Scientist: The target is a nucleotidyltransferase family protein from unclassified Elusimicrobiota, possibly just one domain of it. Its sequence: MTAANPYLALIRELRRKRVRFLLVGVFGINHYAPGPAFAFSTLDCDILVEPDLKNLFSALRILAAAGYSLETNGEPLGKPDLWLAERIIRNKASVGAIKDKAAQVDILTRVAGYSFAKLYAGRRLFRAAGMSVPVASLAQLLESKRICGRKKDLEFLRIYKARLGNVK

The starting nanobody: QVQLVETGGGLVQAGGSLRLSCATSGFLFFRLNGGWYRQAPGKERELVASISPEGSTNYADSVKGRFTISRDNAKNTISLEMNSLKPDDTAVYYCNIKYPKRPGFNNWGQGTQVTVSS

In silico complex, binder last:
């Protein structure tokens, strides 16, 4: 089974507009699961966007046009513009985007341990709904969680090893 | 990930000056209150100075006229210029960044030691 991927339309638009991005986090890791029973629950779609001004601004505009409201720590950010995109890059910030109180996207400009270029070079393309979906490599996604080392990241890694350490 | 890193502390003679700086990253700085707090041994942490996103400042009575807080939204920093330092100013100084009107975001640096000798 497929839990419907509520983010496919967004991913298609990012691809169509040639935004450079990768799916990361638990949402990214789930693409490697051998079947739906092995996927982890997540509420968020984590998207690493190359922190180039034009590229990030394009991603933000696509989110806004798709009906997402941009926010940081629960505070609305308003309509995206080049000034906001520049500040996000300069601050190395992440930004949340929420649609219909249900869809939650996190736009990241960095992940622990790796540059965008490094992750992009190692990416894997998965086929979904007639398009290629770019995901950071599994090894790098797991290592990034280990490097980040928050309590929740280490707990995820422990459970991942127990659930999937013996699955080919 | 949120980072606040203080620099500029050290040992100084009474009457001297120091400038503290707090570099921030991992969050959007331009909408947040900045502040400097201090904590001397055996005392509670106290507000020294604060600065709003719009540039409005507030100072503890004990430092008015001697200390100046400033912010640089282009460099994502807040600074504390400390002049006419007294032994009573000896403390660990902490950078603080928080939302001005809502809870949730309230972050602190690791602190920097300022020691004022007689």
């Amino acid at each position: 089974m497929t839990a419907a991927n509520p983010y496919l339309a967004l991913i298609r638009e990012l691809r169509r507009k040639r935004v450079r991005f990768l799916l990361v986090g638990v949402f990214g890791i789930n693409h490697y699961a051998p079947g739906p029973a092995f996927a982890f629950s997540t509420l968020d779609c984590d998207i690493l966007v190359e922190p180039d001004l034009k590229n990030l601004f394009s991603a933000l505009r696509i989110l806004a046009a798709a009906g997402y409201s941009l926010e940081t720590n629960g505070e609305p950010l308003g309509k995206p513009d080049l000034w906001l995109a520049e500040r996000i890059i300069r601050n190395k910030a992440s930004v949340g985007a929420i649609k219909d109180k249900a869809a939650q996207v996190d736009i990241l400009t960095r992940v622990a341990g790796y540059s965008f270029a490094k992750l992009y070079a190692g990416r894997r393309l998965f086929r979904a709904a007639g398009m290629s979906v770019p995901v950071a490599s599994l090894a790098q996604l797991l290592e990034s969680k280990r490097i980040c080392g928050r309590k929740k990241d280490l707990e995820f890694l422990r459970i991942y090893k127990a659930r999937l350490g013996n699955v080919k | 990930q949120v980072q606040l890193v203080e620099t500029g502390g050290g040992l100084v003679q009474a009457g001297g000056s120091l400038r503290l700086s707090c570099a921030t990253s991992g969050f959007l700085f331009f909408r947040l209150n900045g502040g400097w707090y201090r904590q001397a041994p055996g005392k509670e942490r106290e507000l020294v100075a604060s600065i709003s996103p719009e540039g409005s400042t507030n100072y503890a009575d004990s430092v008015k006229g001697r200390f100046t807080i400033s912010r640089d939204n282009a460099k994502n920093t807040i600074s504390l210029e400390m002049n006419s330092l007294k032994p009573d100013d000896t403390a660990v100084y902490y950078c603080n960044i928080k939302y001005p009107k809502r809870p949730g975001f309230n972050n602190w640096g690791q602190g920097t030691q300022v020691t004022v000798s007689s």

How does it sit?

Colleague: Structures and outcomes here are computed predictions for the interface, not measurements, and numbering runs sequentially along each chain. In CDR1, L28 nestles among target T72, L77, R87, I88, N91 and A93, and F30 rests on target W83. The G26 and F27 backbones hydrogen-bond to target N91, while R31 forms a salt bridge with target E75. CDR3 lies against the target's N73–E75 loop.

Scientist: Start with K98E. That CDR3 lysine has no stable target contact.

Colleague: Predicted affinity is lower, so the starting design remains the parent. The variant has no reliable pose, which the contacts leave unexplained.

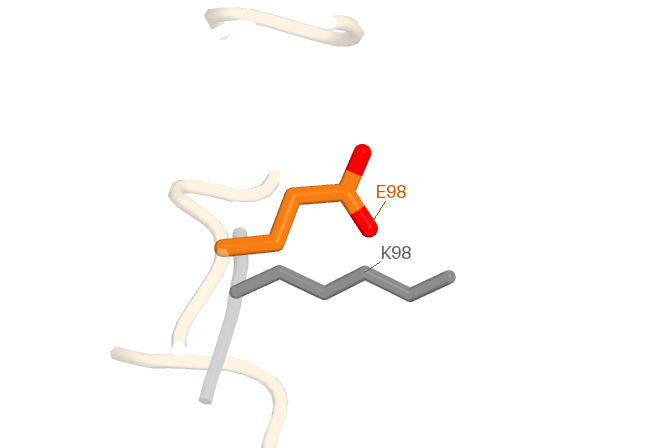
K98E has no target residue close enough to draw; close-ups show old side chains in gray, new ones in orange and target residues in blue. Only one of the repeated predictions is pictured each time, with dashes for its possible hydrogen bonds; some don't hold up in repeat predictions, and the text doesn't count them.

Scientist: What about L32Y+N33D? Neither CDR1 residue steadily touches the target.

Colleague: Computed binding goes up, and this becomes the parent. Y32 hydrogen-bonds to target N73, D33 makes no lasting contact, and binder F30 now also meets target R87. Tyrosine's reach and hydroxyl plausibly suit that polar loop, though the mutations aren't separated.

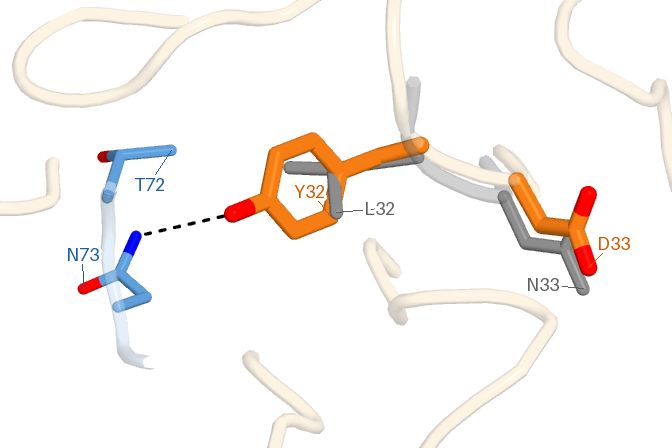
L32Y+N33D with target T72 and N73.

Scientist: Then L28Y+Y32R? L28 sits in its pocket, and Y32 bonds to target N73.

Colleague: Predicted affinity is far lower, with no dependable pose. Tyrosine may overfill the pocket, or arginine may serve the loop poorly.

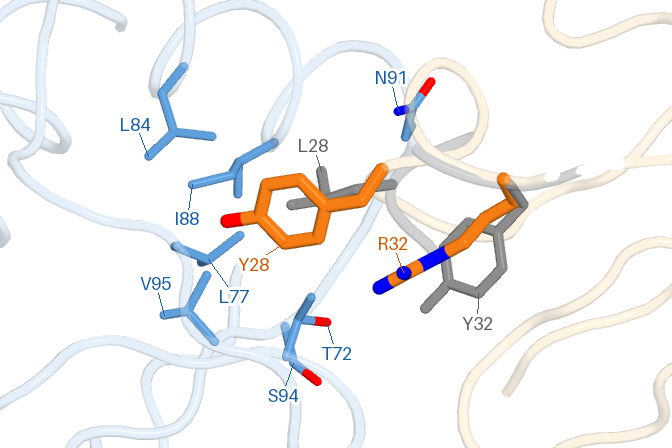
L28Y+Y32R laid onto the parent's pose, with target T72, L77, I88 and neighbors.

Scientist: And F27W+F29K+R102L? F27's backbone bonds to target N91, which F29 grazes. R102 now bonds to target N73's backbone and pairs with target E75.

Colleague: Computed binding goes down sharply, and the placement becomes uncertain. Reshaping two CDR1 aromatics could disturb the loop, but R102's polar contacts are given up too, so the cause is unclear.

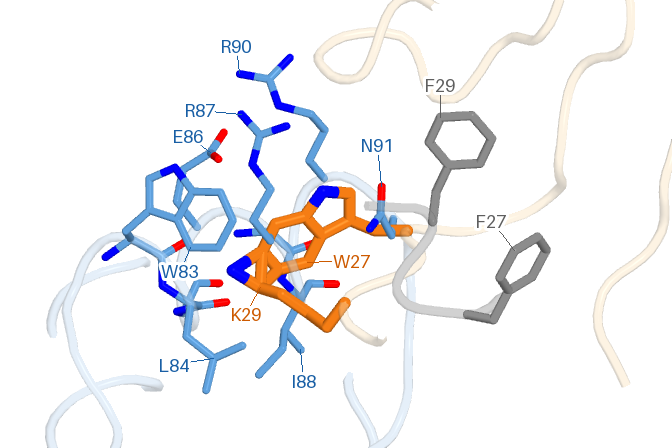
F27W+F29K laid onto the parent's pose, with target R87, R90, N91 and neighbors.

Scientist: What does R102N do alone, replacing that same arginine?

Colleague: Predicted affinity is about the same, and the parent stays. N102 only brushes target N73. The lost salt bridge apparently contributes little, as is common for solvent-exposed charge pairs.

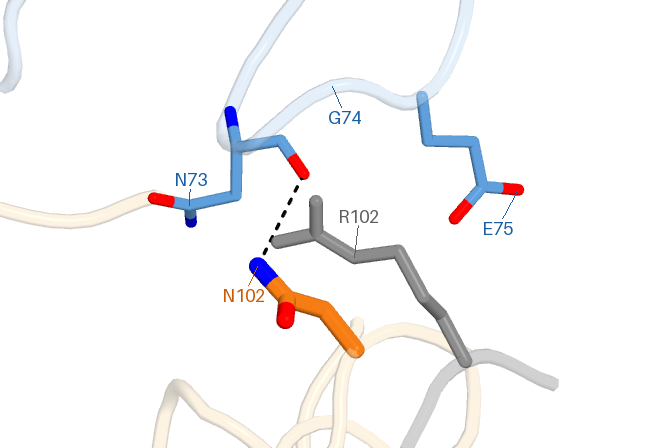
R102N with target N73, G74 and E75.

Scientist: How about G34P+R102N+G104D? R102 has those same contacts, and neither glycine has a steady one.

Colleague: Computed binding goes up, giving a new parent. N102 hydrogen-bonds to target N73, and binder Y32 trades its bond there for packing. P34 and D104 show no stable contact in this model. Since R102N alone is neutral, the glycine replacements probably matter, perhaps by stiffening the loops.

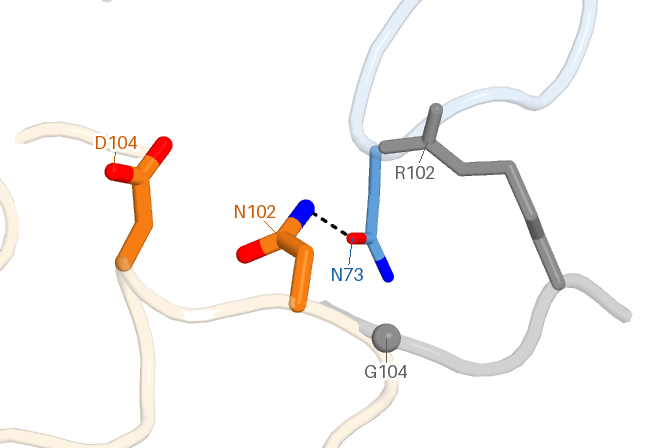
R102N+G104D with target N73, the old binder laid onto the new pose.

Scientist: What about K98E on this parent? K98 still has no steady contact.

Colleague: This time predicted affinity is higher, and the mutation is kept. E98 stays off the target, but binder K101 now lies against target N73 and bonds to it through its own backbone. The effect seems indirect, perhaps a shift in CDR3, and depends on the surrounding sequence.

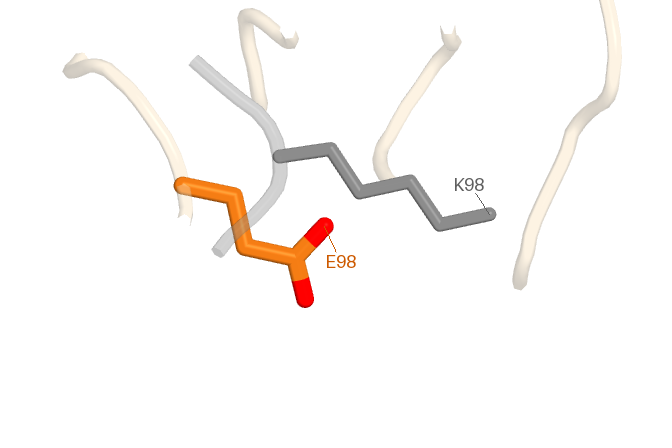
K98E, with no target residue near enough to draw.

Scientist: Next is R31K+Y32L+N107G. R31 rests on target T72 and L77 and bonds to target P76's backbone. Y32 now packs and hydrogen-bonds with target T72 and N73, while N107 skims target R150.

Colleague: Computed binding goes down. K31 keeps the arginine's contacts, and G107 has none. L32 still leans on target N73 but loses the hydrogen bonds, a likely cost, though not an isolated one.

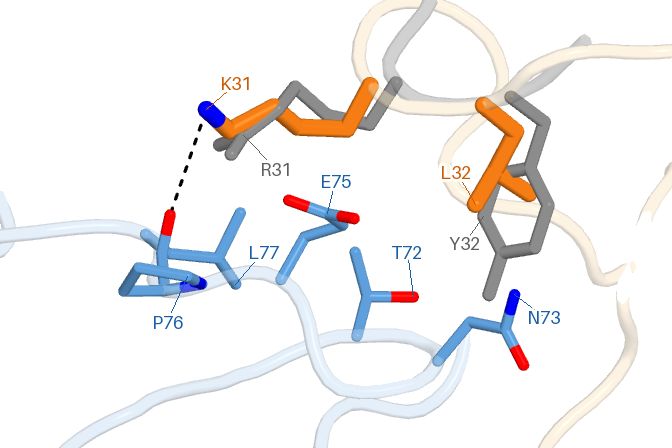
R31K+Y32L with target T72, N73, E75, P76 and L77.

Scientist: And L28Y+Y32T? L28's pocket now includes target V95, and Y32 holds target T72 and N73.

Colleague: Predicted affinity is much lower, and no convincing pose emerges. Both L28Y variants behave this way, which fits crowding, but both also replace Y32.

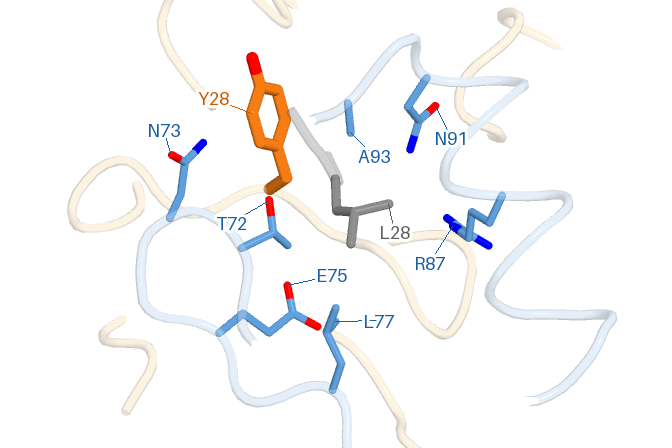
L28Y laid onto the parent's pose, with target T72, L77, R87, A93 and neighbors.

Scientist: What happens with R31K+Y32T, at the pair that holds the target's T72–L77 loop?

Colleague: Computed binding goes down a long way, although a pose survives. K31 keeps only target L77, T32 loses contact, and the binder's D104 no longer pairs with target R150. The earlier R31K variant suffers less, suggesting that threonine is too short at position 32.

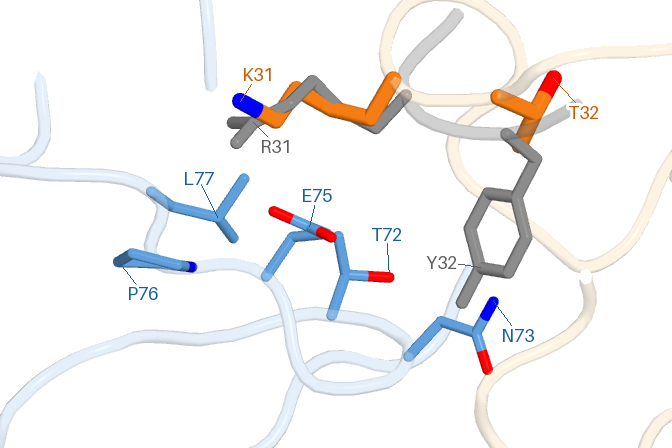
R31K+Y32T with target T72, N73, E75, P76 and L77.

Scientist: What about reverting with D104G? In this parent, D104 forms salt bridges with target R150 and K152.

Colleague: Predicted affinity is lower. G104 makes no stable contact. This single mutation supports a real role for the aspartate, probably through its charge, though glycine may also loosen CDR3.

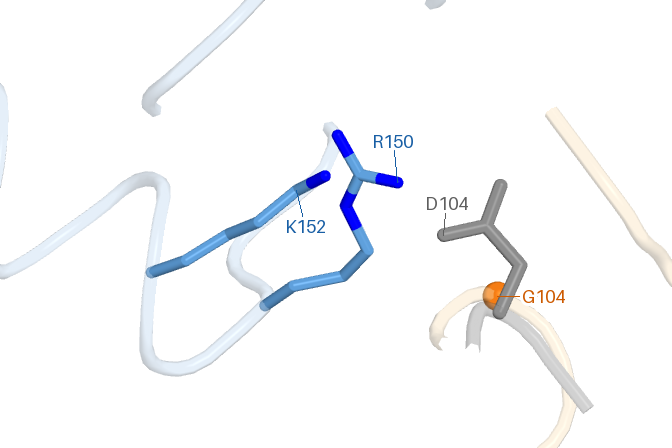
D104G with target R150 and K152.

Scientist: Then G26A+F27Q+F30S? The first two bond to target N91 through their backbones, and F30 lies on target W83 and R87.

Colleague: Computed binding goes down steeply, with no trustworthy placement. Serine cannot cover the surface a phenyl ring does, and the other mutations may distort the backbone. Their shares are unknown.

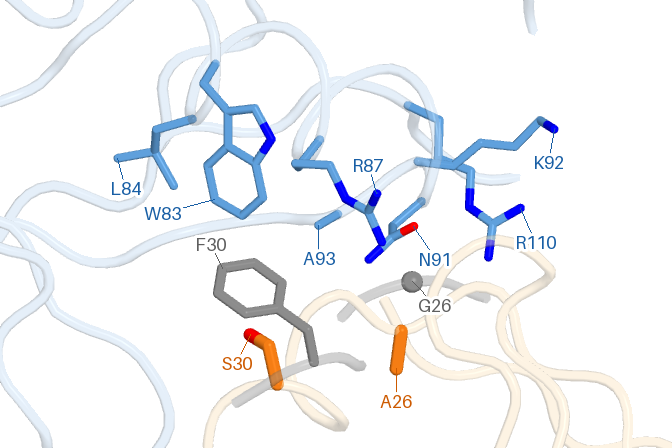
G26A+F30S laid onto the parent's pose, with target W83, R87, N91 and neighbors.

Scientist: And F27E+L28V, at the backbone bond to target N91 and the adjoining pocket?

Colleague: Predicted affinity is far lower, and the pose is unresolved. Valine may underfill the pocket, while glutamate puts a charge where a hydrophobic ring sits in the parent.

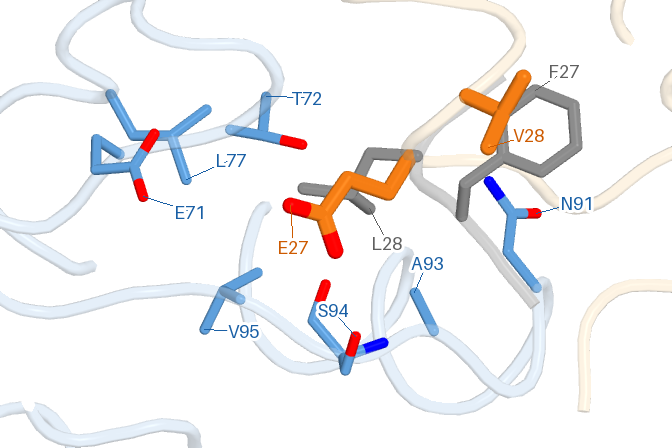
F27E+L28V laid onto the parent's pose, with target T72, L77, N91, V95 and neighbors.

Scientist: What does F27Y do alone? F27's contact is still that backbone bond.

Colleague: Computed binding goes down heavily, again without a reliable pose. The contacts don't explain this, since tyrosine can make the same bond. Perhaps the ring supports CDR1's shape in a space that cannot take a hydroxyl.

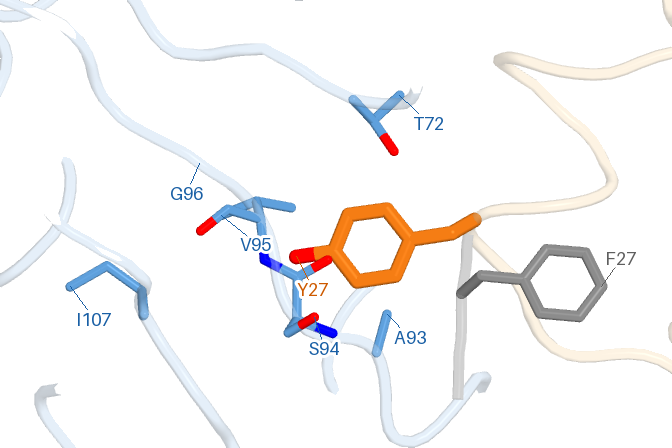
F27Y laid onto the parent's pose, with target A93, S94, V95 and neighbors.

Scientist: How about F29G+Y99N? F29 only grazes target N91, and Y99 only grazes target N73.

Colleague: Predicted affinity is much lower, and the binder has no settled position. Such faint contacts hardly account for that, so one or both rings may brace the binder's own loops.

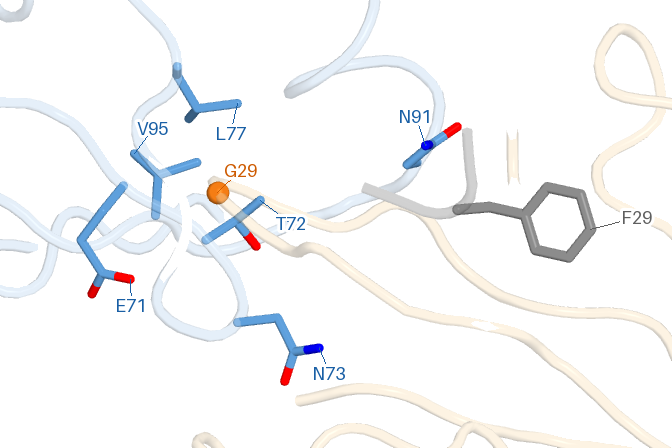
F29G laid onto the parent's pose, with target T72, N73, N91 and neighbors.

Scientist: And F27L+F29L, replacing the two phenylalanines beside target N91?

Colleague: Computed binding goes down greatly, though a pose remains. L27 loses the backbone bond and just brushes target N91 and A93, while L29 has no steady contact. Binder L28 also loses target V95. Hydrophobicity alone seems insufficient to hold the loop in place.

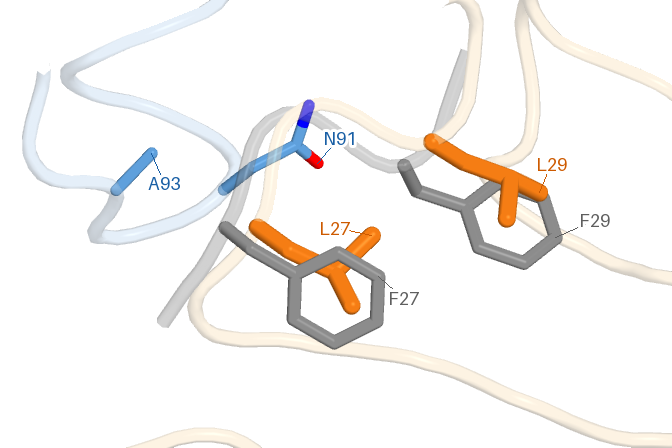
F27L+F29L with target N91 and A93.

Scientist: Which design comes out best overall?

Colleague: The one carrying L32Y+N33D+G34P+K98E+R102N+G104D. Its predicted affinity is far higher than the starting design's, and its modelled interface is moderately confident. Its sequence: QVQLVETGGGLVQAGGSLRLSCATSGFLFFRYDPGWYRQAPGKERELVASISPEGSTNYADSVKGRFTISRDNAKNTISLEMNSLKPDDTAVYYCNIEYPKNPDFNNWGQGTQVTVSS

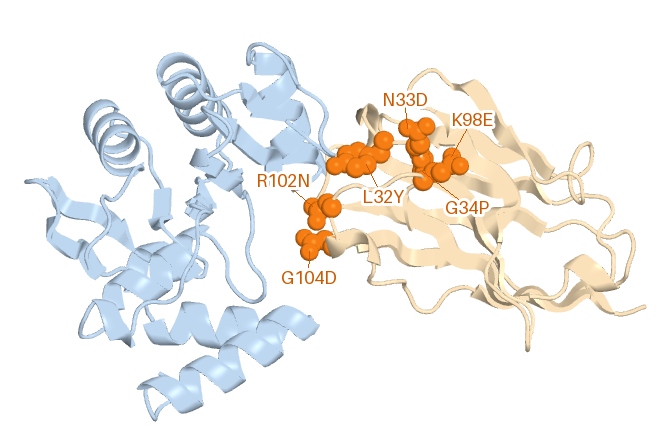
The final complex, with the target in pale blue, the binder in pale orange and side chains that differ from the start as orange spheres.

Scientist: So what does this target want from a binder?

Colleague: The predictions favor an interface carried by CDR1. The G26 and F27 backbones bond to target N91, leucine at 28 fills the pocket around target L77, I88 and V95, and phenylalanine at 30 covers target W83 and R87. The target's T72–L77 loop suits a long side chain such as arginine at 31, and tyrosine at 32 for both packing and hydrogen bonds. In CDR3, they favor aspartate at 104 facing target R150 and K152, and glutamate at 98, though only with the other retained mutations present. Position 102 accepts arginine or asparagine.

They disfavor replacing F27, even with tyrosine, and reverting D104 to glycine. Resizing L28, shortening Y32 and removing the rings at 29, 30 or 99 also look risky, although those mutations appear only in combinations.